Our target was the ribonuclease VapC from Chloroflexota: MTYLLDTCVISEFTRRQPNERVVRWLSEADEDTLYLSVLSIGEIQHGIERLENSPRKEDLRHWLENDLILRFDKRILPLDVPTLLVWGELIGKLEREGRKLPAFDGLIAATALAHDLAIVTRNTVDFEPAGVRVFNPWEEG

Our starting binder was this nanobody: QVQLQESGGGLVQPGGSLRLSCAASGSTAKPWKWGWYRQPPGKQREWVATILLLGLSDYADSVKGRFAISRDNAKNTVYLQMNDLKPEDTAVYYCNAELAGDESWGQGTQVTVSS

In silico complex, binder last:
């Protein structure tokens, strides 16, 4: 099975004491089956840049650019035309049903659908309207 | 149980460099945290550096800028690149690995910085 990691999974591993179930799941996963969205890179950058200036902030900047991005390399999925066509179809269907999905969640869900990935996240309810496979390692790991 | 084996220690002149390696065996799971520690002659073991599963690292002030920790998850191995070595870096260096709820230590490798 191949997985799209939501931002919260990555952020867990910047903590001093990450959740043991998440640790176990990610430690046992084959890295070649793990993907990121370009949106997660942007969210991580945003989270770093809003911090007060400090050596910690500089360490996180270095980590993002020289470790995380390079480690995933070709497994960072873009928002390309095929993905956005899936997004348009998904959002259009939901709107006809009177349902709404926040923009970032919709784009993440469309990425997962376009590439046949399961979403790994703490916030499974956020993706429920999209009908995408979801896995919560905080509970299931 | 995970078993750890350090290598790469030796005798080097001040200003020189060494690269330590530590390989884990006995498990297919990747340690979520690797650490390097050292014990100078006649002193207590002290922390040197740490690296987390996705590459975030941290260093003791005494080695920051001179040492670099890295990991290769495919080989289940951690490295410590030691540059601009000083006599006070002389110590037995130990690697440490944490898997979920479990901790292992290597047997140590000697680093000696002397003329």

The site was mostly helical, with a hydrophobic patch formed by the target's I10, F13, L26 and W63, and polar S27 and E31 nearby. The nanobody met that patch with CDR2, while CDR1 and CDR3 touched neighboring residues. Numbering ran sequentially along each chain, without an antibody scheme.

Nothing here was measured: structures and binding effects alike were computational predictions. Each step was compared with the baseline, the best design up to that point.

## Step 1: Three neighbors in CDR2

We began with L53→F, L54→I and G55→S. Both leucines rested on the target's F13 and L26, and L54 also met I10 and hydrogen-bonded to W63 through its backbone. G55 only grazed the target.

The predicted call was much weaker binding, with no reliable placement of the nanobody. With three mutations together, we could not assign blame.

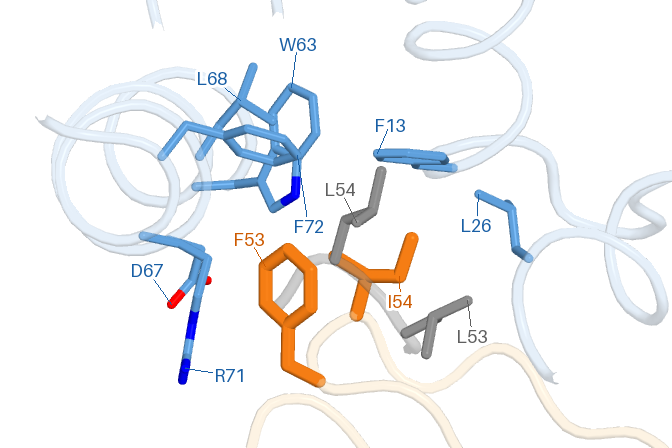
L53→F and L54→I near target F13, L26 and W63, with old side chains gray, new ones orange and target residues blue. Each close-up shows one of several predicted models, with close polar atoms joined by dashes; the description keeps to bonds found in a majority of the models.

## Step 2: Arginine at 53

L53→R put a positive charge where leucine had touched target F13 and L26.

With this mutation, affinity was expected to fall sharply. No convincing complex emerged, perhaps because this baseline depended on the leucine's hydrophobic packing.

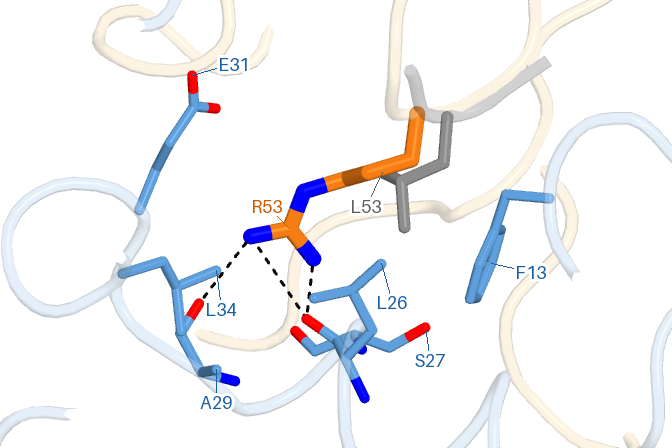
L53→R beside target F13, L26 and E31.

## Step 3: Phenylalanine at 53

L53→F, now alone, offered an aromatic ring to the leucine's partners, target F13 and L26.

The prediction flagged affinity as far down, and the binding mode was uncertain. Apparently being hydrophobic was not enough, and shape mattered too.

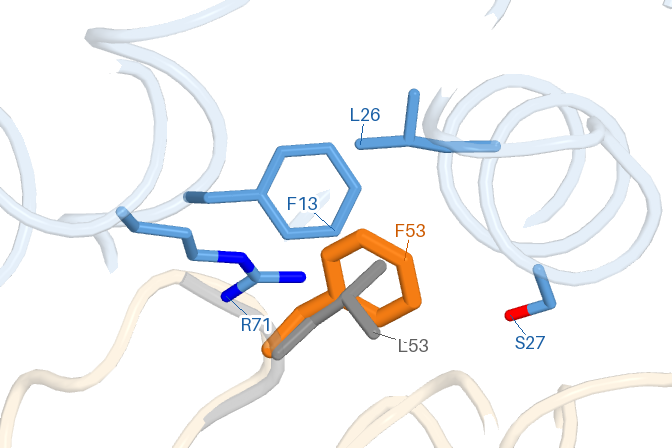
L53→F beside target F13 and L26.

## Step 4: Glutamine at 53

Next we looked at L53→Q, replacing that same contact with target F13 and L26 with a neutral, polar side chain.

The computed verdict was a large loss of binding. There was no dependable structure to inspect, but the amide may have given up packing without compensation.

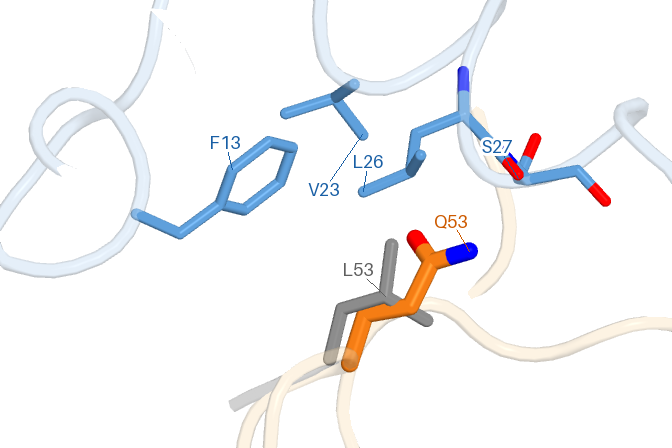
L53→Q near target F13, L26 and S27.

## Step 5: Tryptophan at 54

L54→W enlarged the residue lying against target I10, F13 and L26.

Carrying it, the binder was predicted to hold its affinity about steady, so we kept the baseline. Tryptophan retained those contacts and added target L5, L68, R71 and F72, while the binder's W32 gained F13. The extra contacts did not explain the flat result; possibly accommodating so large a ring had a cost.

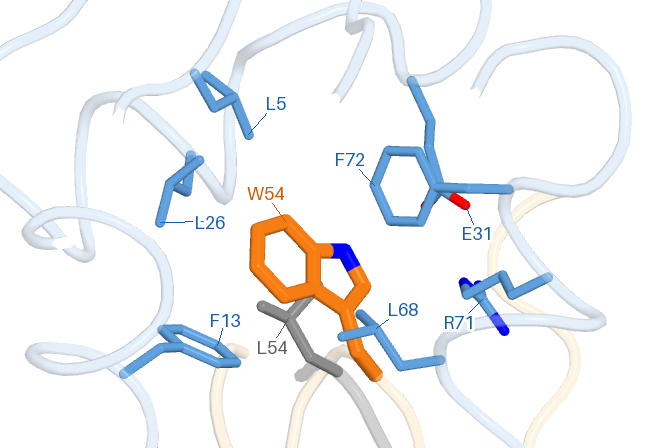
L54→W among target L5, F13, L68 and F72.

## Step 6: Proline at 100

Over in CDR3, A100→P replaced an alanine that leaned on target R24.

Predicted affinity went up, and this became the baseline. Proline kept R24 and added target V23 and S27. Its ring probably covered more of that helix, and may also have stiffened the loop.

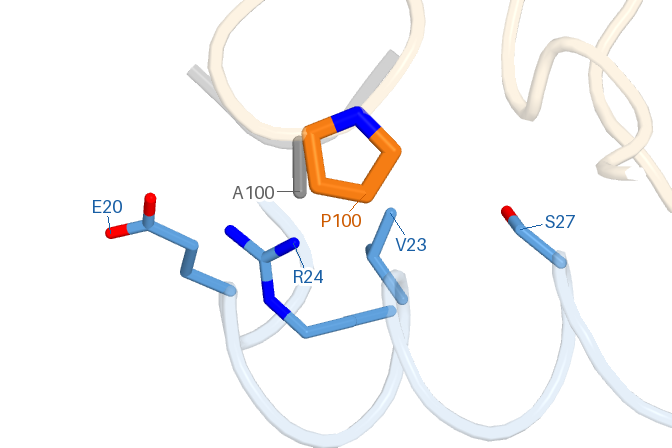
A100→P beside target V23, R24 and S27.

## Step 7: Phenylalanine at 54

We then examined L54→F, again at the leucine touching target I10, F13 and L26.

The predicted call was stronger binding, and the mutation was carried forward. Phenylalanine preserved those contacts and the backbone hydrogen bond to target W63, and reached L68 and F72. The binder's A29 also settled against target S27. This ring plausibly filled the hydrophobic pocket better than leucine, without tryptophan's bulk.

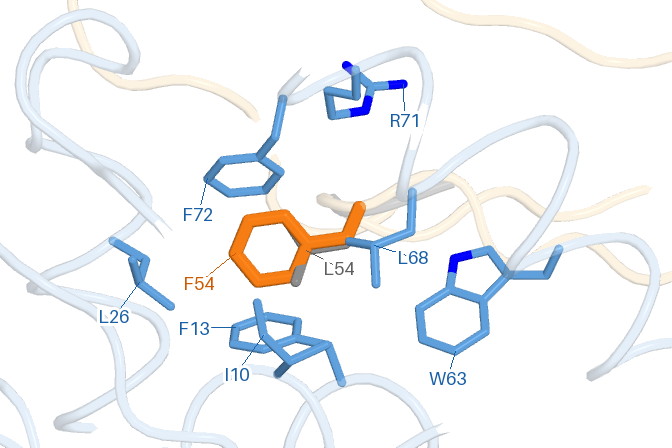
L54→F among target I10, F13, L68 and F72.

## Step 8: Glutamine at 32

In CDR1, W32→Q replaced a tryptophan that by now covered target F13, P18 and V23.

With glutamine there, affinity was expected to drop steeply. Only the V23 contact survived, suggesting that the broad ring had supplied packing a smaller, polar side chain could not.

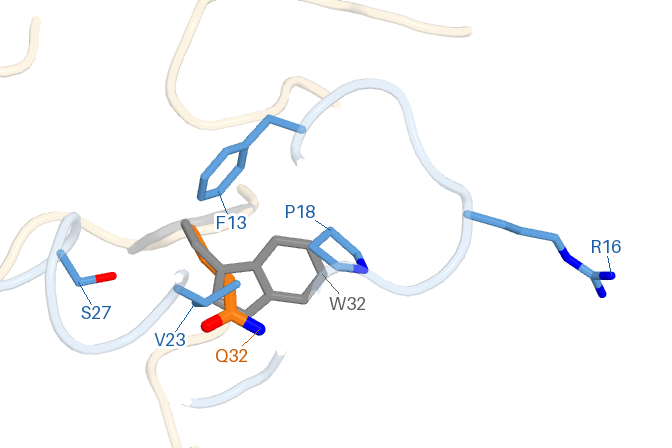
W32→Q near target F13, P18 and V23.

## Step 9: Glycine at 54

F54→G removed the side chain contacting target I10, F13, L26, L68 and F72.

Computed affinity came back far lower, with no trustworthy complex. Glycine presumably left the pocket empty and loosened the loop.

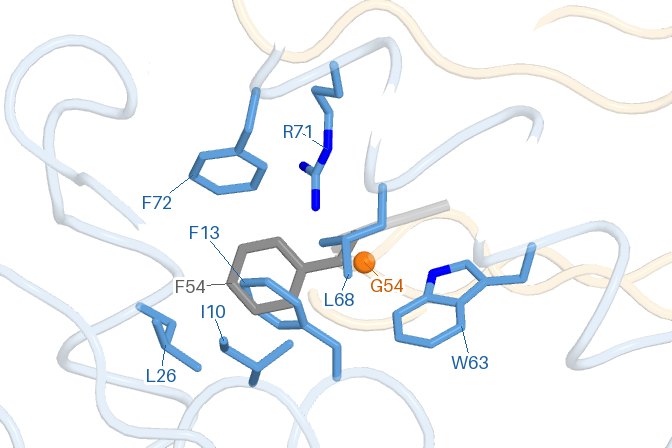
F54→G facing target I10, F13, L68 and F72.

## Step 10: Positions 53, 57 and 98

Here we looked at L53→R, S57→A and E98→Q together. L53 sat on target F13 and L26; the other two had no lasting target contact.

The prediction was improved binding, and all three entered the baseline. R53 still lay against target F13, but now hydrogen-bonded to the backbone of L26 and formed a salt bridge with E31. The binder's A57 and Q98 made no steady contact. Elsewhere, F54 traded target L68 for L5, and target S27 lost its packing with binder A29 and one hydrogen bond with K30.

Remember that L53→R alone had fared badly in step 2. Perhaps F54 and P100 now anchored the nanobody well enough for arginine to find its polar partners, but the two accompanying mutations could also have contributed.

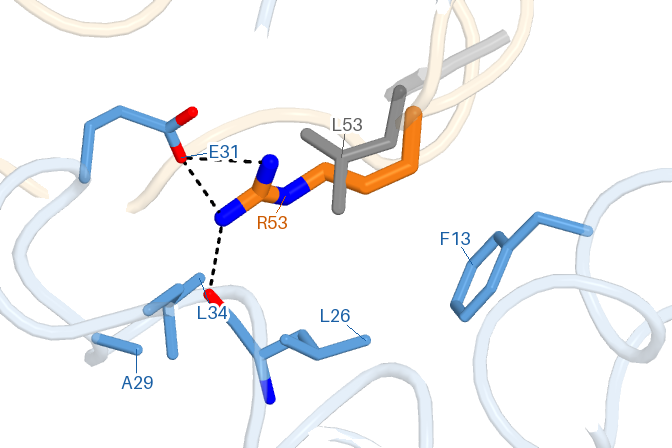
L53→R beside target F13, L26 and E31.

## Step 11: Valine at 54

F54→V put a small hydrophobic residue in place of the ring touching target L5, I10, F13, L26 and F72.

A binder carrying it was predicted to lose much of its affinity. It found no clear placement, probably because valine was too short to fill the pocket.

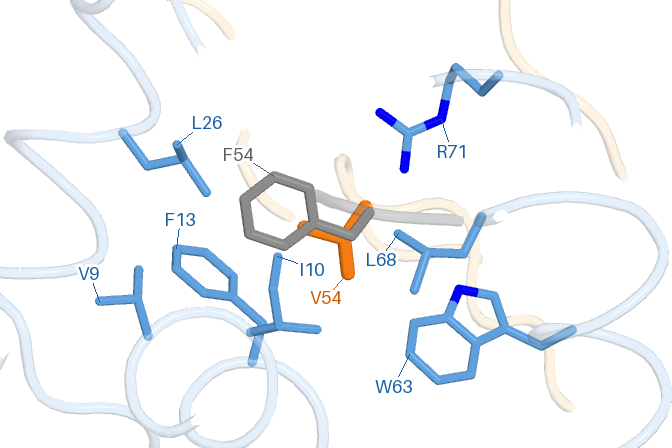
F54→V near target I10, F13 and L26.

## Step 12: One mutation in each CDR

W32→D, F54→I and P100→K came together. W32 had touched target P18 and V23, F54 the hydrophobic pocket, and P100 target V23, R24 and S27.

Modelled affinity was flagged sharply down, and the complex was unresolved. Adding charges at two packing sites while reshaping a third offered several possible causes, none isolated here.

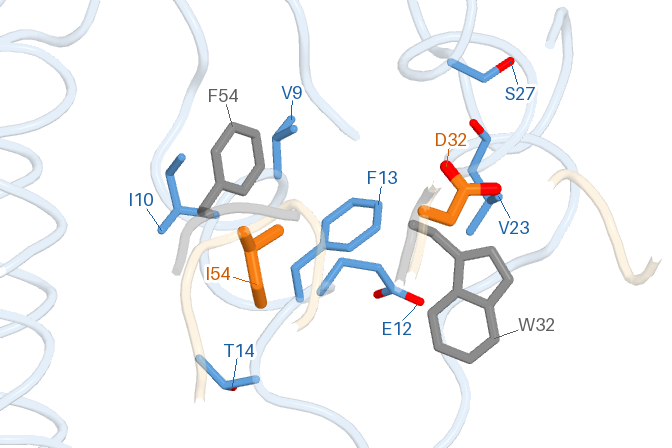
F54→I and W32→D laid onto the earlier design's pose, near target I10, F13 and V23.

## Step 13: Glutamate at 102

We turned to D102→E, lengthening a CDR3 residue with no persistent target contact.

The predicted call was essentially no change, and the baseline stood. Glutamate made no steady contact either, which likely explained the indifference.

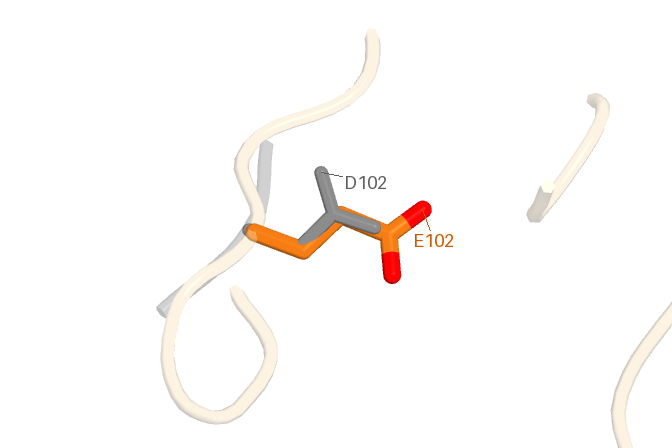
D102→E, with no target residue close enough to draw.

## Step 14: Isoleucine at 54

F54→I, on its own, replaced the ring nestled against target L5, I10, F13, L26 and F72.

With isoleucine, affinity was expected to fall a long way, and no credible binding mode appeared. Since leucine, its isomer, had served in earlier baselines, branching next to the backbone may have hurt, along with reduced reach.

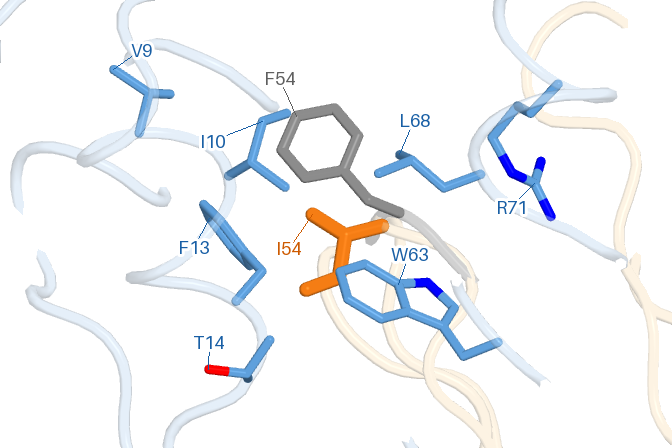
F54→I laid onto the earlier design's pose, near target I10, F13 and W63.

## Step 15: Positions 29, 53 and 100

This step combined A29→N, R53→E and P100→R. Binder A29 had skimmed target S27 and E28, R53 had engaged F13, L26 and E31, and P100 had covered V23, R24 and S27.

Predicted affinity was far down, with no reliable structure. Glutamate facing target E31 could have turned attraction into repulsion, though the other mutations may have shared the blame.

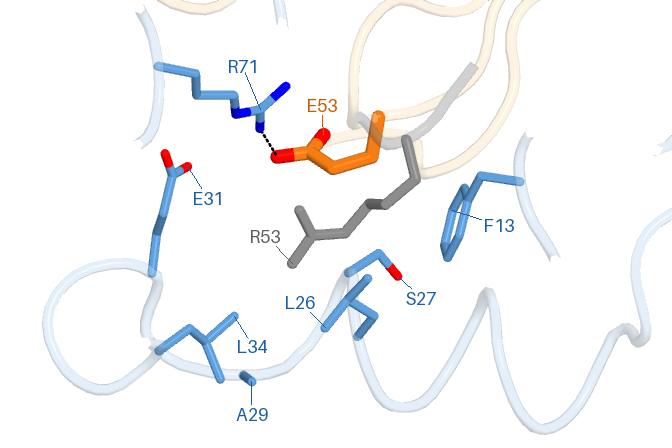
R53→E beside target F13, L26 and E31.

## Step 16: Valine at 29

We next considered A29→V, where the binder's alanine only brushed target S27 and E28.

Binding was computed to stay about the same, so alanine remained. Valine merely grazed S27, suggesting that this edge position contributed little.

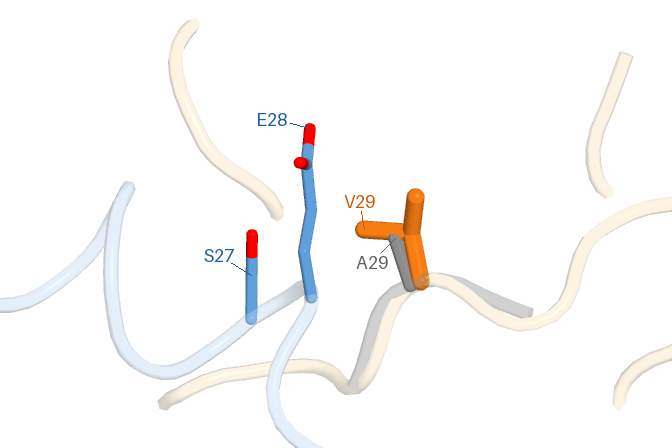
A29→V beside target S27 and E28.

## Step 17: Positions 30, 54 and 56

K30→R, F54→R and L56→A were made together. K30 had hydrogen-bonded to the backbone of target S27 and A29, F54 had filled the pocket, and L56 had rested on target T14, L60 and W63.

With all three, affinity was predicted to plunge, and the nanobody had no settled position. Burying a charge at 54 was a plausible cause, but could not be separated from the other changes.

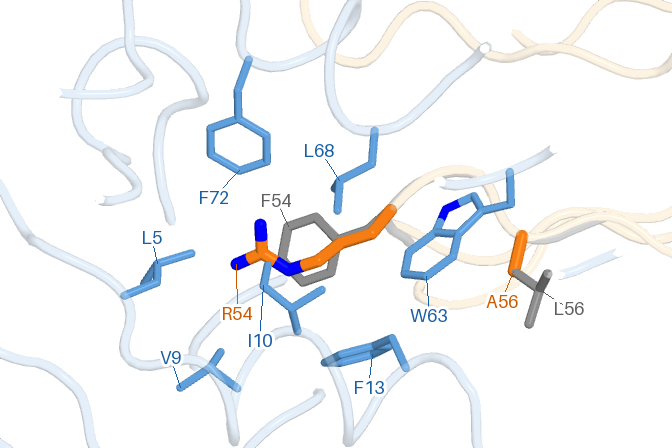
F54→R and L56→A laid onto the earlier design's pose, near target I10, F13, W63 and F72.

## What this target wanted

The best design came from step 10. It carried L53→R, L54→F, S57→A, E98→Q and A100→P, and was predicted to bind far better than the start, with a confidently modelled interface.

Its sequence was: QVQLQESGGGLVQPGGSLRLSCAASGSTAKPWKWGWYRQPPGKQREWVATILRFGLADYADSVKGRFAISRDNAKNTVYLQMNDLKPEDTAVYYCNAQLPGDESWGQGTQVTVSS

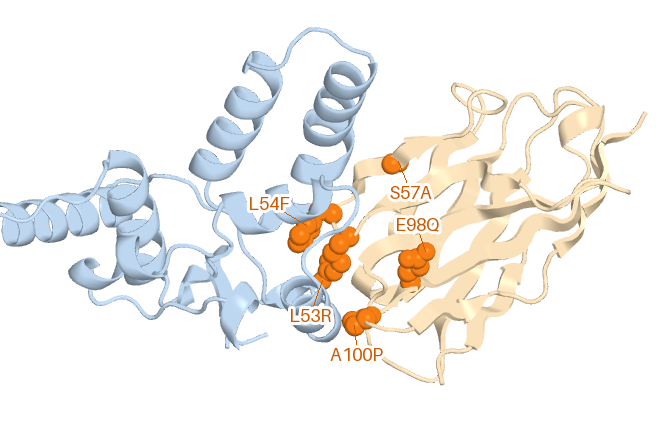
The final complex, with the target pale blue, the binder pale orange and side chains that differ from the start as orange spheres.

The predictions favored phenylalanine at binder position 54 to fill the hydrophobic pocket, tryptophan at 32 over target P18 and V23, and proline at 100 against the helix bearing R24. At 53 they favored arginine reaching target E31, but only in the company of the other retained mutations. The binder's L56 added hydrophobic packing, and K30 and N73 added hydrogen bonds, though none was tested alone.

They argued against glycine, valine or isoleucine at 54, against trading the ring at 32 for glutamine and, less certainly, against a charge in the pocket or an acid facing target E31. Above all, they favored a well-fitted hydrophobic core with polar partners at its rim.